# Reshaping an antibody against a tRNA methyltransferase

A tryptophan sits in a loop of tRNA (guanine-N(7)-)-methyltransferase from Mesomycoplasma hyopneumoniae, offering its broad ring amid a patch rich in asparagine. That patch was the target site for an antibody Fv. All structures here, and every verdict on binding, came from computation rather than experiment.

Target sequence: MRLRNIPDALERIQNQNLLVKTPWNIDDSWIIEIGMGKGKMISQLAFDNPNKNFLGVEKYPSAAVKSIKYVKKYNLSNFFILISDAKDLLDQIKGKANTIWLTFPDPWPKNRHYKRRLTYKDFLKIYANLLVKDGILKLKTDNLKFFEFSIESLKENGWKITYQTNDLHNSLVNSSNIKTTYEEKWVNLNYKIHYLEAIFI

Starting antibody: VH: QVQLVQSGAEVKKPGSSVKVSCKASGGDDDNSYIIWVRQAPGQGLEWMGRINTFNGITNYAQKFQGRVTITADKSTTTAYMELSSLRSEDTAVYYCARQDIQKPPTGPDDWGQGTLVTVSS VL: DIQMTQSPSTLSASVGDRVTITCRASQSISSYLAWYQQKPGKAPKLLIYKASKLQSGVPSRFSGSGSGTEFTLTISSLQPDDFATYYCQQLYALPFTFGQGTKLEIK

A model of the two together, with the target as the first chain:
């Protein structure tokens, strides 16, 4: 749905001391969500995993500012926000994370836009440089064509897919799945959510 | 490399409060967890709570919820632990410890020298 | 809360001995376990993190192993400086609880 503009969103995030100073140093205790949106999933992950640190990457402050309510609700000492485009992450983050989540990225369905997809090879190189050895890239999407593109792109660019399903909510791994606000809408409309895990070899 | 220096020993009466300080020096304190752990005489270590010095958010062990308040002052690089409604069972050495948020997750590896708090009538 | 149980509570050994201390978690903690050494009147000192990784500056005679619910700290050749109490701590779920300790006495 349309993101409502919140003109002071960036200032509100900064005033809560959630906005990281770049370059931000990370290690294998860190989990990154690219396109965190309103922060429902990453906030629940941070609550359930207090021994790890969570970095939500979001291009739009008006989306990311919505996560402040979860920080307060859960007393999330281990959650941080980076306002950035995914293309710039190697300049903004130093070190290597345990896991990168891509949650409902824009599919860019027109073929001429394929380089904008977050699983295009240029982004996959960024993710490979941000993950520890055996670190996991995880993808959730409702778009089948984008999912198929992502599988091919991963395979062509040195990634091994270690798990995939076209129907996450009827899979064995669903018991550990935490739904985004967006995902809840689609599940309520009986749409299938596609999921994969991959490592760089 | 980070040194943690705690405030001195205190003798308190039951029902009062104590506030122990933990000053960090020799490093950047903005990006750490400061953890409070206590040890009653002849007993083991007991985790009390932590504060993220970057965002000021605390997590407390349920046993201390409602009696403990952990704070941090970025301008002085000092964290504080206040324990209220003291009882004789609160007699212990209180330690602060530091874990860097941006470095490998080693657990707390920088420790203060400890502060003896004695609660006696 | 996750309970951490160490054994033995007290251990007597001689210089040069191989010593093993165990720590059991009440539920799986994966590999999120640390070992500490504490000498009388001193703060704990981190020895091992993430079950098996040696902290910088710690002698190589110390080693750790295990995952899930069972963990061990091993000292391959006991030295006089190793007389201390040893603690494990789980770093999986809040509160990050400690074991009750193992006192190592050198004969």
């Amino acid at each position: 749905m349309r993101l409502r503009n919140i003109p002071d969103a960036l200032e509100r995030i900064q005033n809560q001391n959630l906005l990281v100073k770049t370059p931000w140093n990370i290690d294998d205790s860190w989990i990154i969500e690219i396109g965190m949106g309103k922060g429902k999933m990453i906030s629940q992950l941070a609550f359930d995993n207090p021994n790890k640190n969570f970095l939500g990457v979001e291009k739009y402050p008006s989306a990311a500012v919505k996560s402040i309510k979860y920080v307060k609700k859960y007393n999330l000492s281990n959650f941080f926000i980076l306002i950035s485009d995914a293309k710039d992450l190697l300049d903004q983050i130093k070190g290597k994370a345990n896991t990168i989540w891509l949650t409902f990225p824009d599919p860019w369905p027109k073929n001429r836009h394929y380089k904008r997809r977050l699983t295009y090879k240029d982004f996959l190189k960024i993710y490979a440089n941000l993950l520890v050895k055996d670190g996991i890239l995880k993808l959730k999407t409702d778009n089948l064509k984008f999912f198929e593109f992502s599988i091919e792109s991963l395979k062509e660019n040195g990634w091994k897919i270690t798990y995939q399903t076209n129907d996450l909510h009827n899979s064995l791994v669903n018991s550990s799945n935490i739904k985004t606000t967006y995902e809840e809408k689609w599940v309520n409309l009986n749409y299938k959510i596609h999921y994969l895990e991959a490592i760089f070899i | 490399q980070v040194q943690l220096v705690q405030s001195g020993a205190e003798v308190k009466k039951p029902g009062s409060s104590v506030k122990v300080s933990c000053k960090a020096s020799g490093g950047d304190d903005d990006n750490s967890y400061i953890i409070w752990v206590r040890q009653a005489p002849g007993q083991g270590l007991e985790w009390m709570g932590r504060i993220n010095t970057f965002n000021g958010i605390t997590n407390y062990a349920q046993k201390f919820q409602g009696r403990v308040t952990i704070t941090a002052d970025k301008s002085t690089t000092t964290a504080y632990m206040e324990l209220s409604s003291l009882r004789s069972e609160d007699t212990a050495v209180y330690y602060c410890a530091r874990q860097d948020i941006q470095k490998p997750p080693t657990g707390p590896d920088d420790w203060g020298q400890g502060t003896l708090v004695t609660v006696s009538s | 809360d996750i309970q951490m149980t160490q054994s033995p509570s007290t251990l007597s050994a001689s210089v040069g001995d191989r010593v093993t201390i165990t720590c059991r978690a009440s539920q799986s903690i994966s590999s999120y376990l640390a070992w500490y050494q504490q000498k009388p009147g001193k703060a704990p000192k981190l020895l091992i993190y993430k079950a098996s990784k040696l902290q910088s500056g710690v002698p190589s005679r110390f080693s750790g192993s295990g995952s899930g619910t069972e963990f061990t700290l091993t000292i391959s050749s006991l030295q006089p400086d190793d007389f201390a109490t040893y603690y494990c701590q789980q770093l999986y779920a809040l509160p990050f609880t400690f074991g009750q300790g193992t006192k190592l006495e050198i004969k």

Residues are numbered sequentially along each chain, and those labelled heavy or light belong to the antibody. Each design was compared with the parent sequence, the best one up to that point.

## 1. Heavy I57V/light Y92F

With heavy I57V/light Y92F, the modelled interaction got much weaker. Heavy I57, in CDR-H2, had rested against target N75, L76 and S77, while light Y92, in CDR-L3, only grazed target P50 and N51. The mutations removed a carbon and a hydroxyl respectively, but no reliable pose emerged to show which mattered.

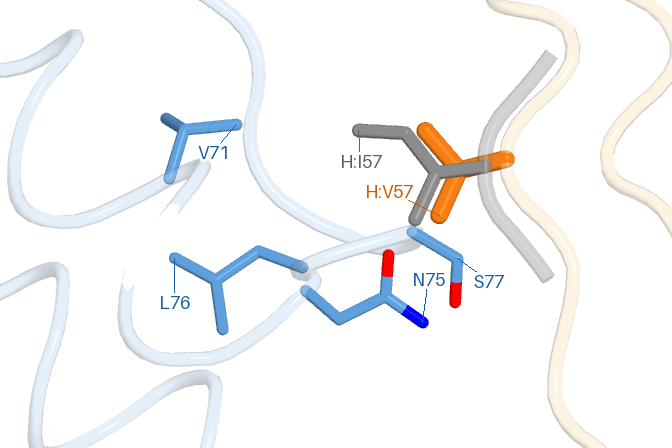
Heavy I57V near target V71, N75, L76 and S77, with the old side chain gray, the new one orange and the target blue. Each close-up shows one of several predicted models, with close polar atoms joined by dashes; only those that persist from model to model count as bonds in the text.

## 2. Heavy I57K/light F96Y

Heavy I57K/light F96Y came out far behind in the prediction. Light F96, in CDR-L3, had lain against target P50 and N51. Both mutations added polar groups to hydrophobic contacts, which may have been costly, though the complex was too uncertain to tell.

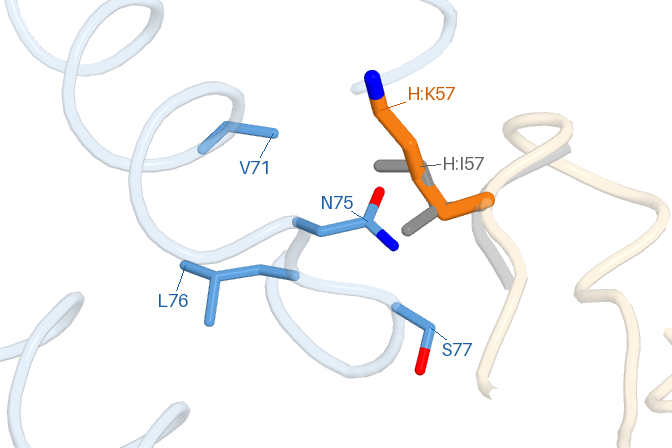
Heavy I57K beside target V71, N75, L76 and S77.

## 3. Light Y92K

Light Y92K strengthened the modelled interaction and joined the parent sequence. Like the tyrosine, the lysine only brushed target P50 and N51, though it also reached N49. A flexible, charged side chain may suit this polar rim, but such faint contacts do not explain the gain.

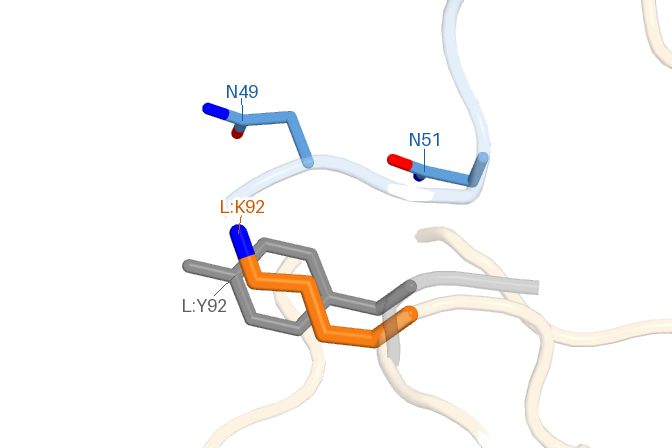
Light Y92K with target N49 and N51.

## 4. Heavy Y33I

Predicted binding fell sharply with heavy Y33I. This CDR-H1 tyrosine had hydrogen-bonded to target N53 and leaned on S77. Isoleucine, shorter and without a hydroxyl, lost the bond and scarcely reached S77. Heavy R50 and N55 also lost their bonds to the target backbone, suggesting that the tyrosine helped seat CDR-H2.

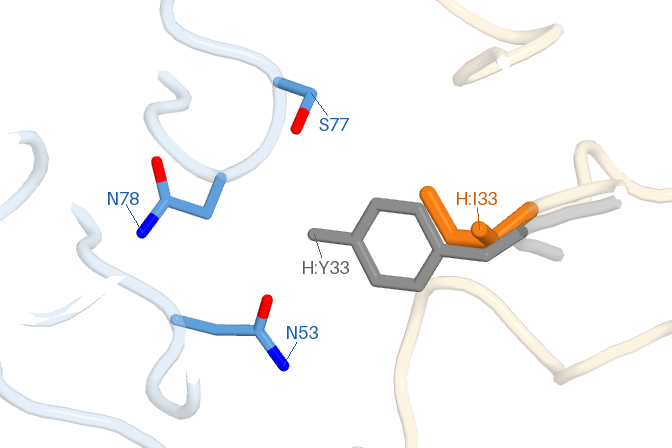
Heavy Y33I among target N53, S77 and N78.

## 5. Heavy N52D/light L94M

Heavy N52D/light L94M left the modelled interaction far weaker. Heavy N52, in CDR-H2, had hydrogen-bonded to the backbone of target S77, and light L94, in CDR-L3, had touched target P50. A negative charge could be unwelcome beside a backbone carbonyl, but the antibody could not be placed reliably, and the methionine may share the blame.

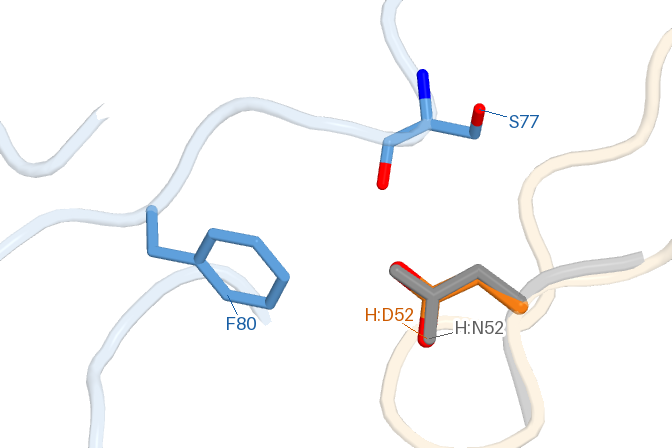
Heavy N52D, laid onto the parent's pose, near target S77 and F80.

## 6. Heavy N59G

The prediction put heavy N59G far behind the parent. The CDR-H2 asparagine had bridged the backbone of target N75 and the side chain of S77 with hydrogen bonds, whereas glycine kept no lasting contact. New contacts from heavy Y33 and F54 did not compensate, so the amide probably anchored this target loop.

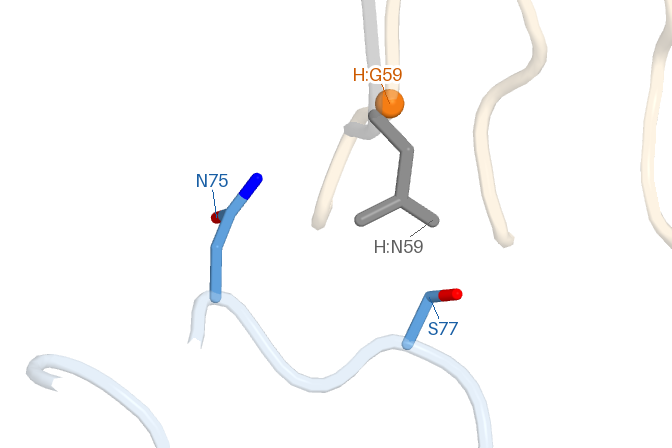
Heavy N59G opposite target N75 and S77.

## 7. Heavy N55K/I57L

The modelled interaction weakened greatly with heavy N55K/I57L. Heavy N55, also in CDR-H2, had touched target N17 and hydrogen-bonded to the S77 backbone. A long lysine and a differently branched leucine may have fitted poorly against the N75–S77 stretch, though no trustworthy pose was available to confirm it.

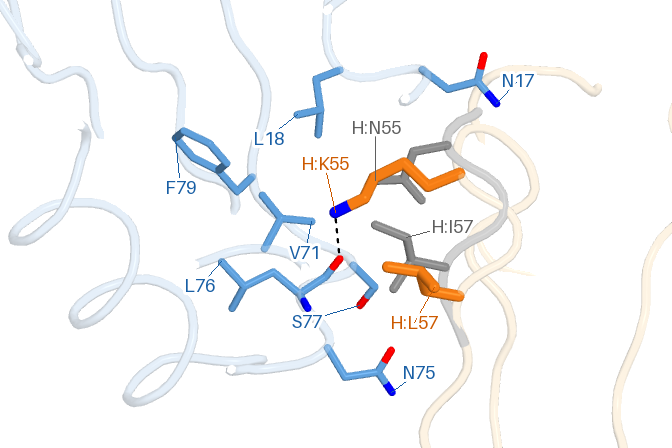
Heavy N55K/I57L with target N17, L18, V71, N75, L76, S77 and F79.

## 8. Heavy F54I/I57V

Heavy F54I/I57V finished well behind in the prediction, by a large margin. Heavy F54, in CDR-H2, had nestled among target L19, W24 and F80, but isoleucine reached only F80. The valine kept its predecessor's partners, while heavy N55 and N59 lost bonds to the target backbone. The missing ring is the likelier cause, although neither mutation was tested alone.

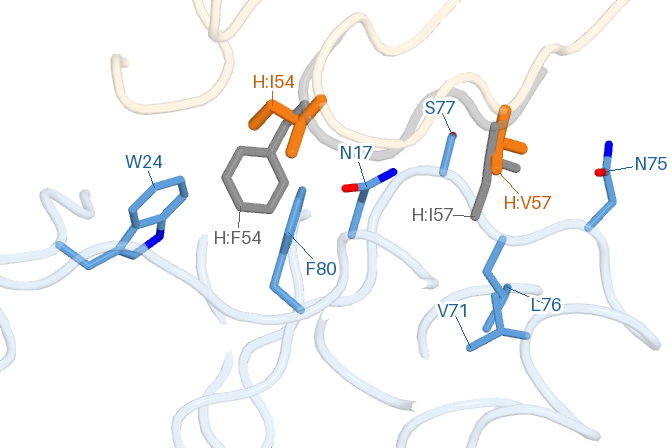
Heavy F54I/I57V against target N17, W24, V71, N75, L76, S77 and F80.

## 9. Light L91I

Light L91I made no real difference to predicted binding and was not kept. This CDR-L3 residue hydrogen-bonded to target N51 through its backbone both before and after, which probably explains why a similar side chain served equally well.

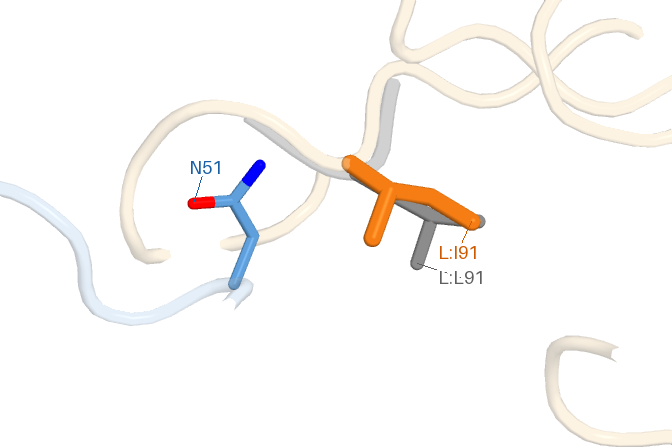
Light L91I next to target N51.

## 10. Heavy T58A/P104S

Heavy T58A/P104S came out ahead in the prediction, and both mutations entered the parent sequence. Heavy T58 in CDR-H2 had only skimmed target N75, and heavy P104 in CDR-H3 had only skimmed target D27. Each replacement hydrogen-bonded to that same neighbour through its own backbone. Replacing proline frees a backbone NH, a plausible partner for aspartate, but the credit cannot be divided.

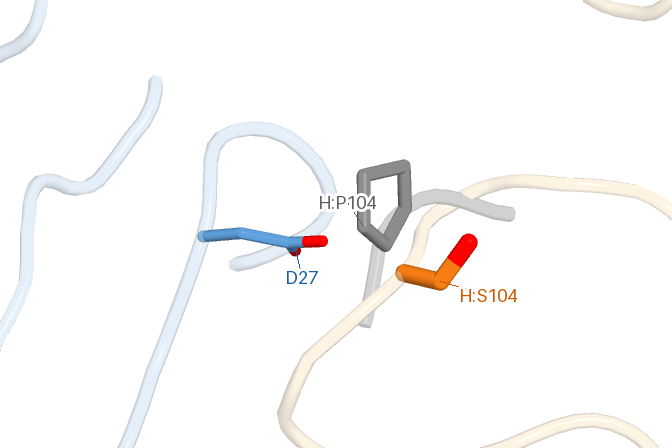
Heavy P104S beside target D27.

## 11. Heavy Q102P

With heavy Q102P, the modelled interaction held level, and the parent stayed. The CDR-H3 glutamine had lain along target W24 and N25, while proline touched only N25. Heavy I101 also lost its backbone bond to target W30, so neither lost contact appeared essential.

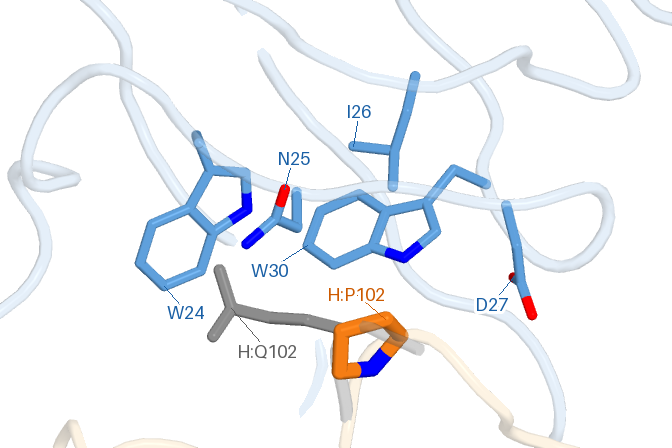
Heavy Q102P near target W24, N25, I26, D27 and W30.

## 12. Heavy Q102L

Heavy Q102L roughly tied with the parent in the prediction and was also set aside. Leucine likewise kept target N25 and gave up W24. With three quite different side chains performing alike, this position seemed undemanding.

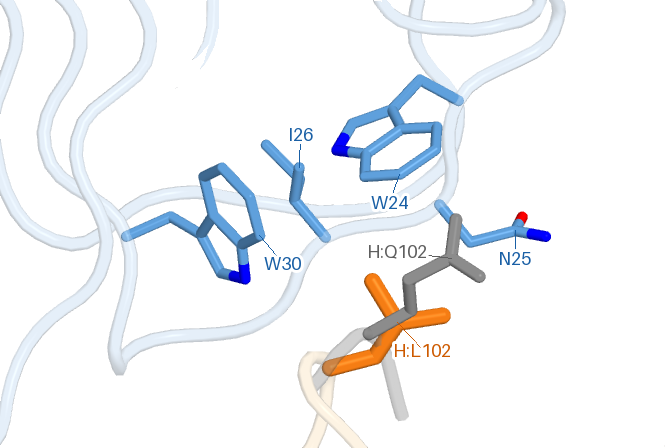
Heavy Q102L near target W24, N25, I26 and W30.

## 13. Heavy N52S/light L94Y

The modelled interaction grew stronger with heavy N52S/light L94Y, which became the parent sequence. The serine gave up the asparagine's bond to the target S77 backbone and kept only a glancing contact, while the tyrosine took over from leucine against target P50. Elsewhere, heavy F54 reached target V20, and light Y32 in CDR-L1 settled against target K52 with a hydrogen bond. A small, neutral residue at heavy 52 may have let the antibody sit better, though the tyrosine could also have contributed.

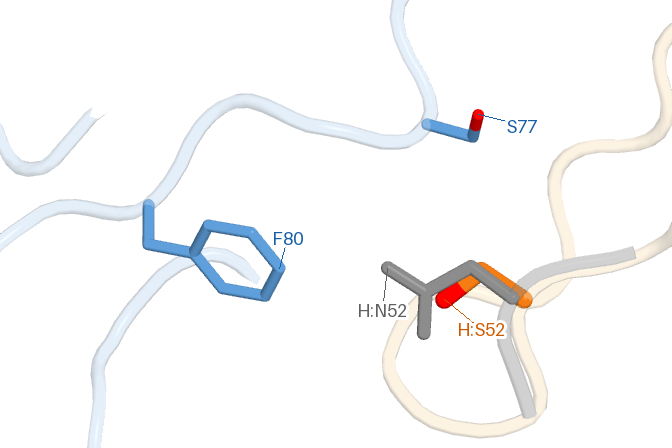
Heavy N52S with target S77 and F80.

## 14. Light Y32W/Y94L

Predicted binding was essentially unchanged by light Y32W/Y94L, so the parent stood. Tryptophan traded the hydrogen bond to target K52 for contact across both N51 and K52, and the restored leucine still met target P50. Either ring at light 32 can plausibly lie along a lysine chain. Tyrosine at light 94 looked dispensable, unless the two mutations offset each other.

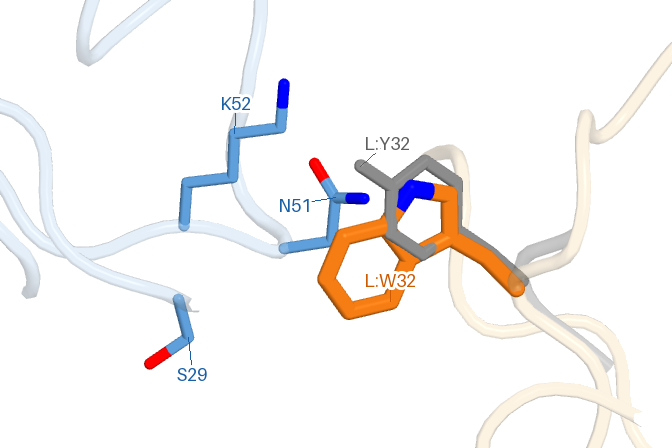
Light Y32W beside target S29, N51 and K52.

## 15. Heavy F54S/N55Y

Heavy F54S/N55Y dropped far behind in the prediction. Heavy F54 had been surrounded by target N17, L18, V20, W24 and F80, whereas serine offered just a backbone hydrogen bond to N17. The new tyrosine covered N17, L18 and F80 but lost the asparagine's bond to the S77 backbone. Moving the ring one position along apparently could not replace the original arrangement.

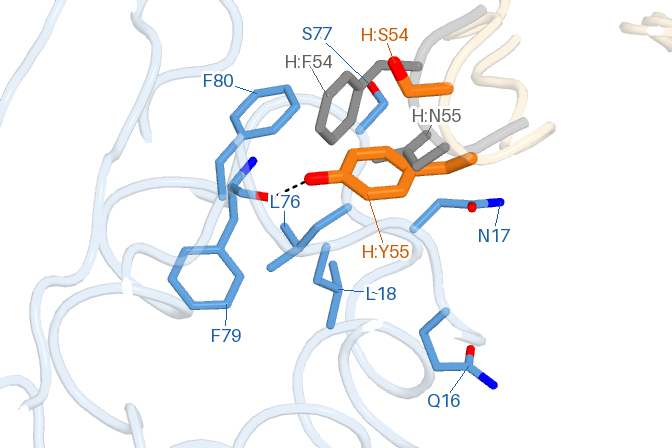
Heavy F54S/N55Y among target Q16, N17, L18, L76, S77, F79 and F80.

## What this target wants

The best sequence was design 13, carrying heavy N52S/T58A/P104S and light Y92K/L94Y. It came out far ahead of the start in the prediction, with a confidently modelled interface.

Final antibody: VH: QVQLVQSGAEVKKPGSSVKVSCKASGGDDDNSYIIWVRQAPGQGLEWMGRISTFNGIANYAQKFQGRVTITADKSTTTAYMELSSLRSEDTAVYYCARQDIQKSPTGPDDWGQGTLVTVSS VL: DIQMTQSPSTLSASVGDRVTITCRASQSISSYLAWYQQKPGKAPKLLIYKASKLQSGVPSRFSGSGSGTEFTLTISSLQPDDFATYYCQQLKAYPFTFGQGTKLEIK

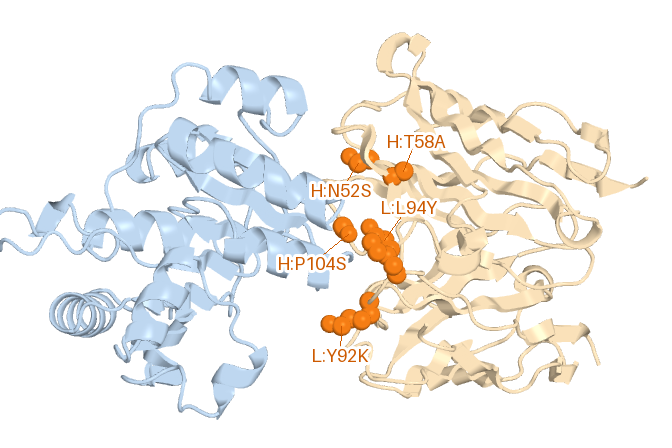
The final complex, with the target pale blue, the antibody pale orange and side chains that differ from the start as orange spheres.

The predictions favor keeping heavy Y33, whose ring and hydroxyl reach target S77 and N53, and heavy N59, whose amide bridges target N75 and S77. Single mutations supported both. Paired mutations also argue, less directly, for an aromatic ring at heavy 54 against target W24 and F80, a compact hydrogen-bonding residue at heavy 55, and isoleucine at heavy 57 along the N75–S77 loop.

Around that core, the predictions favor lysine at light 92, alanine at heavy 58 together with serine at heavy 104, and serine at heavy 52 together with tyrosine at light 94. Heavy 102 and light 32, 91 and 94 showed room for variation. Heavy I101 against target W30 and F80, and the salt bridge from light K50 to target D28, persisted in the final model but were never tested by mutation.

The changes to avoid are those that strip the rings from heavy 33 or 54 or the amide from heavy 59. New charges at heavy 52, 55 or 57 also deserve caution, since each appeared only in a paired design with far weaker predicted binding.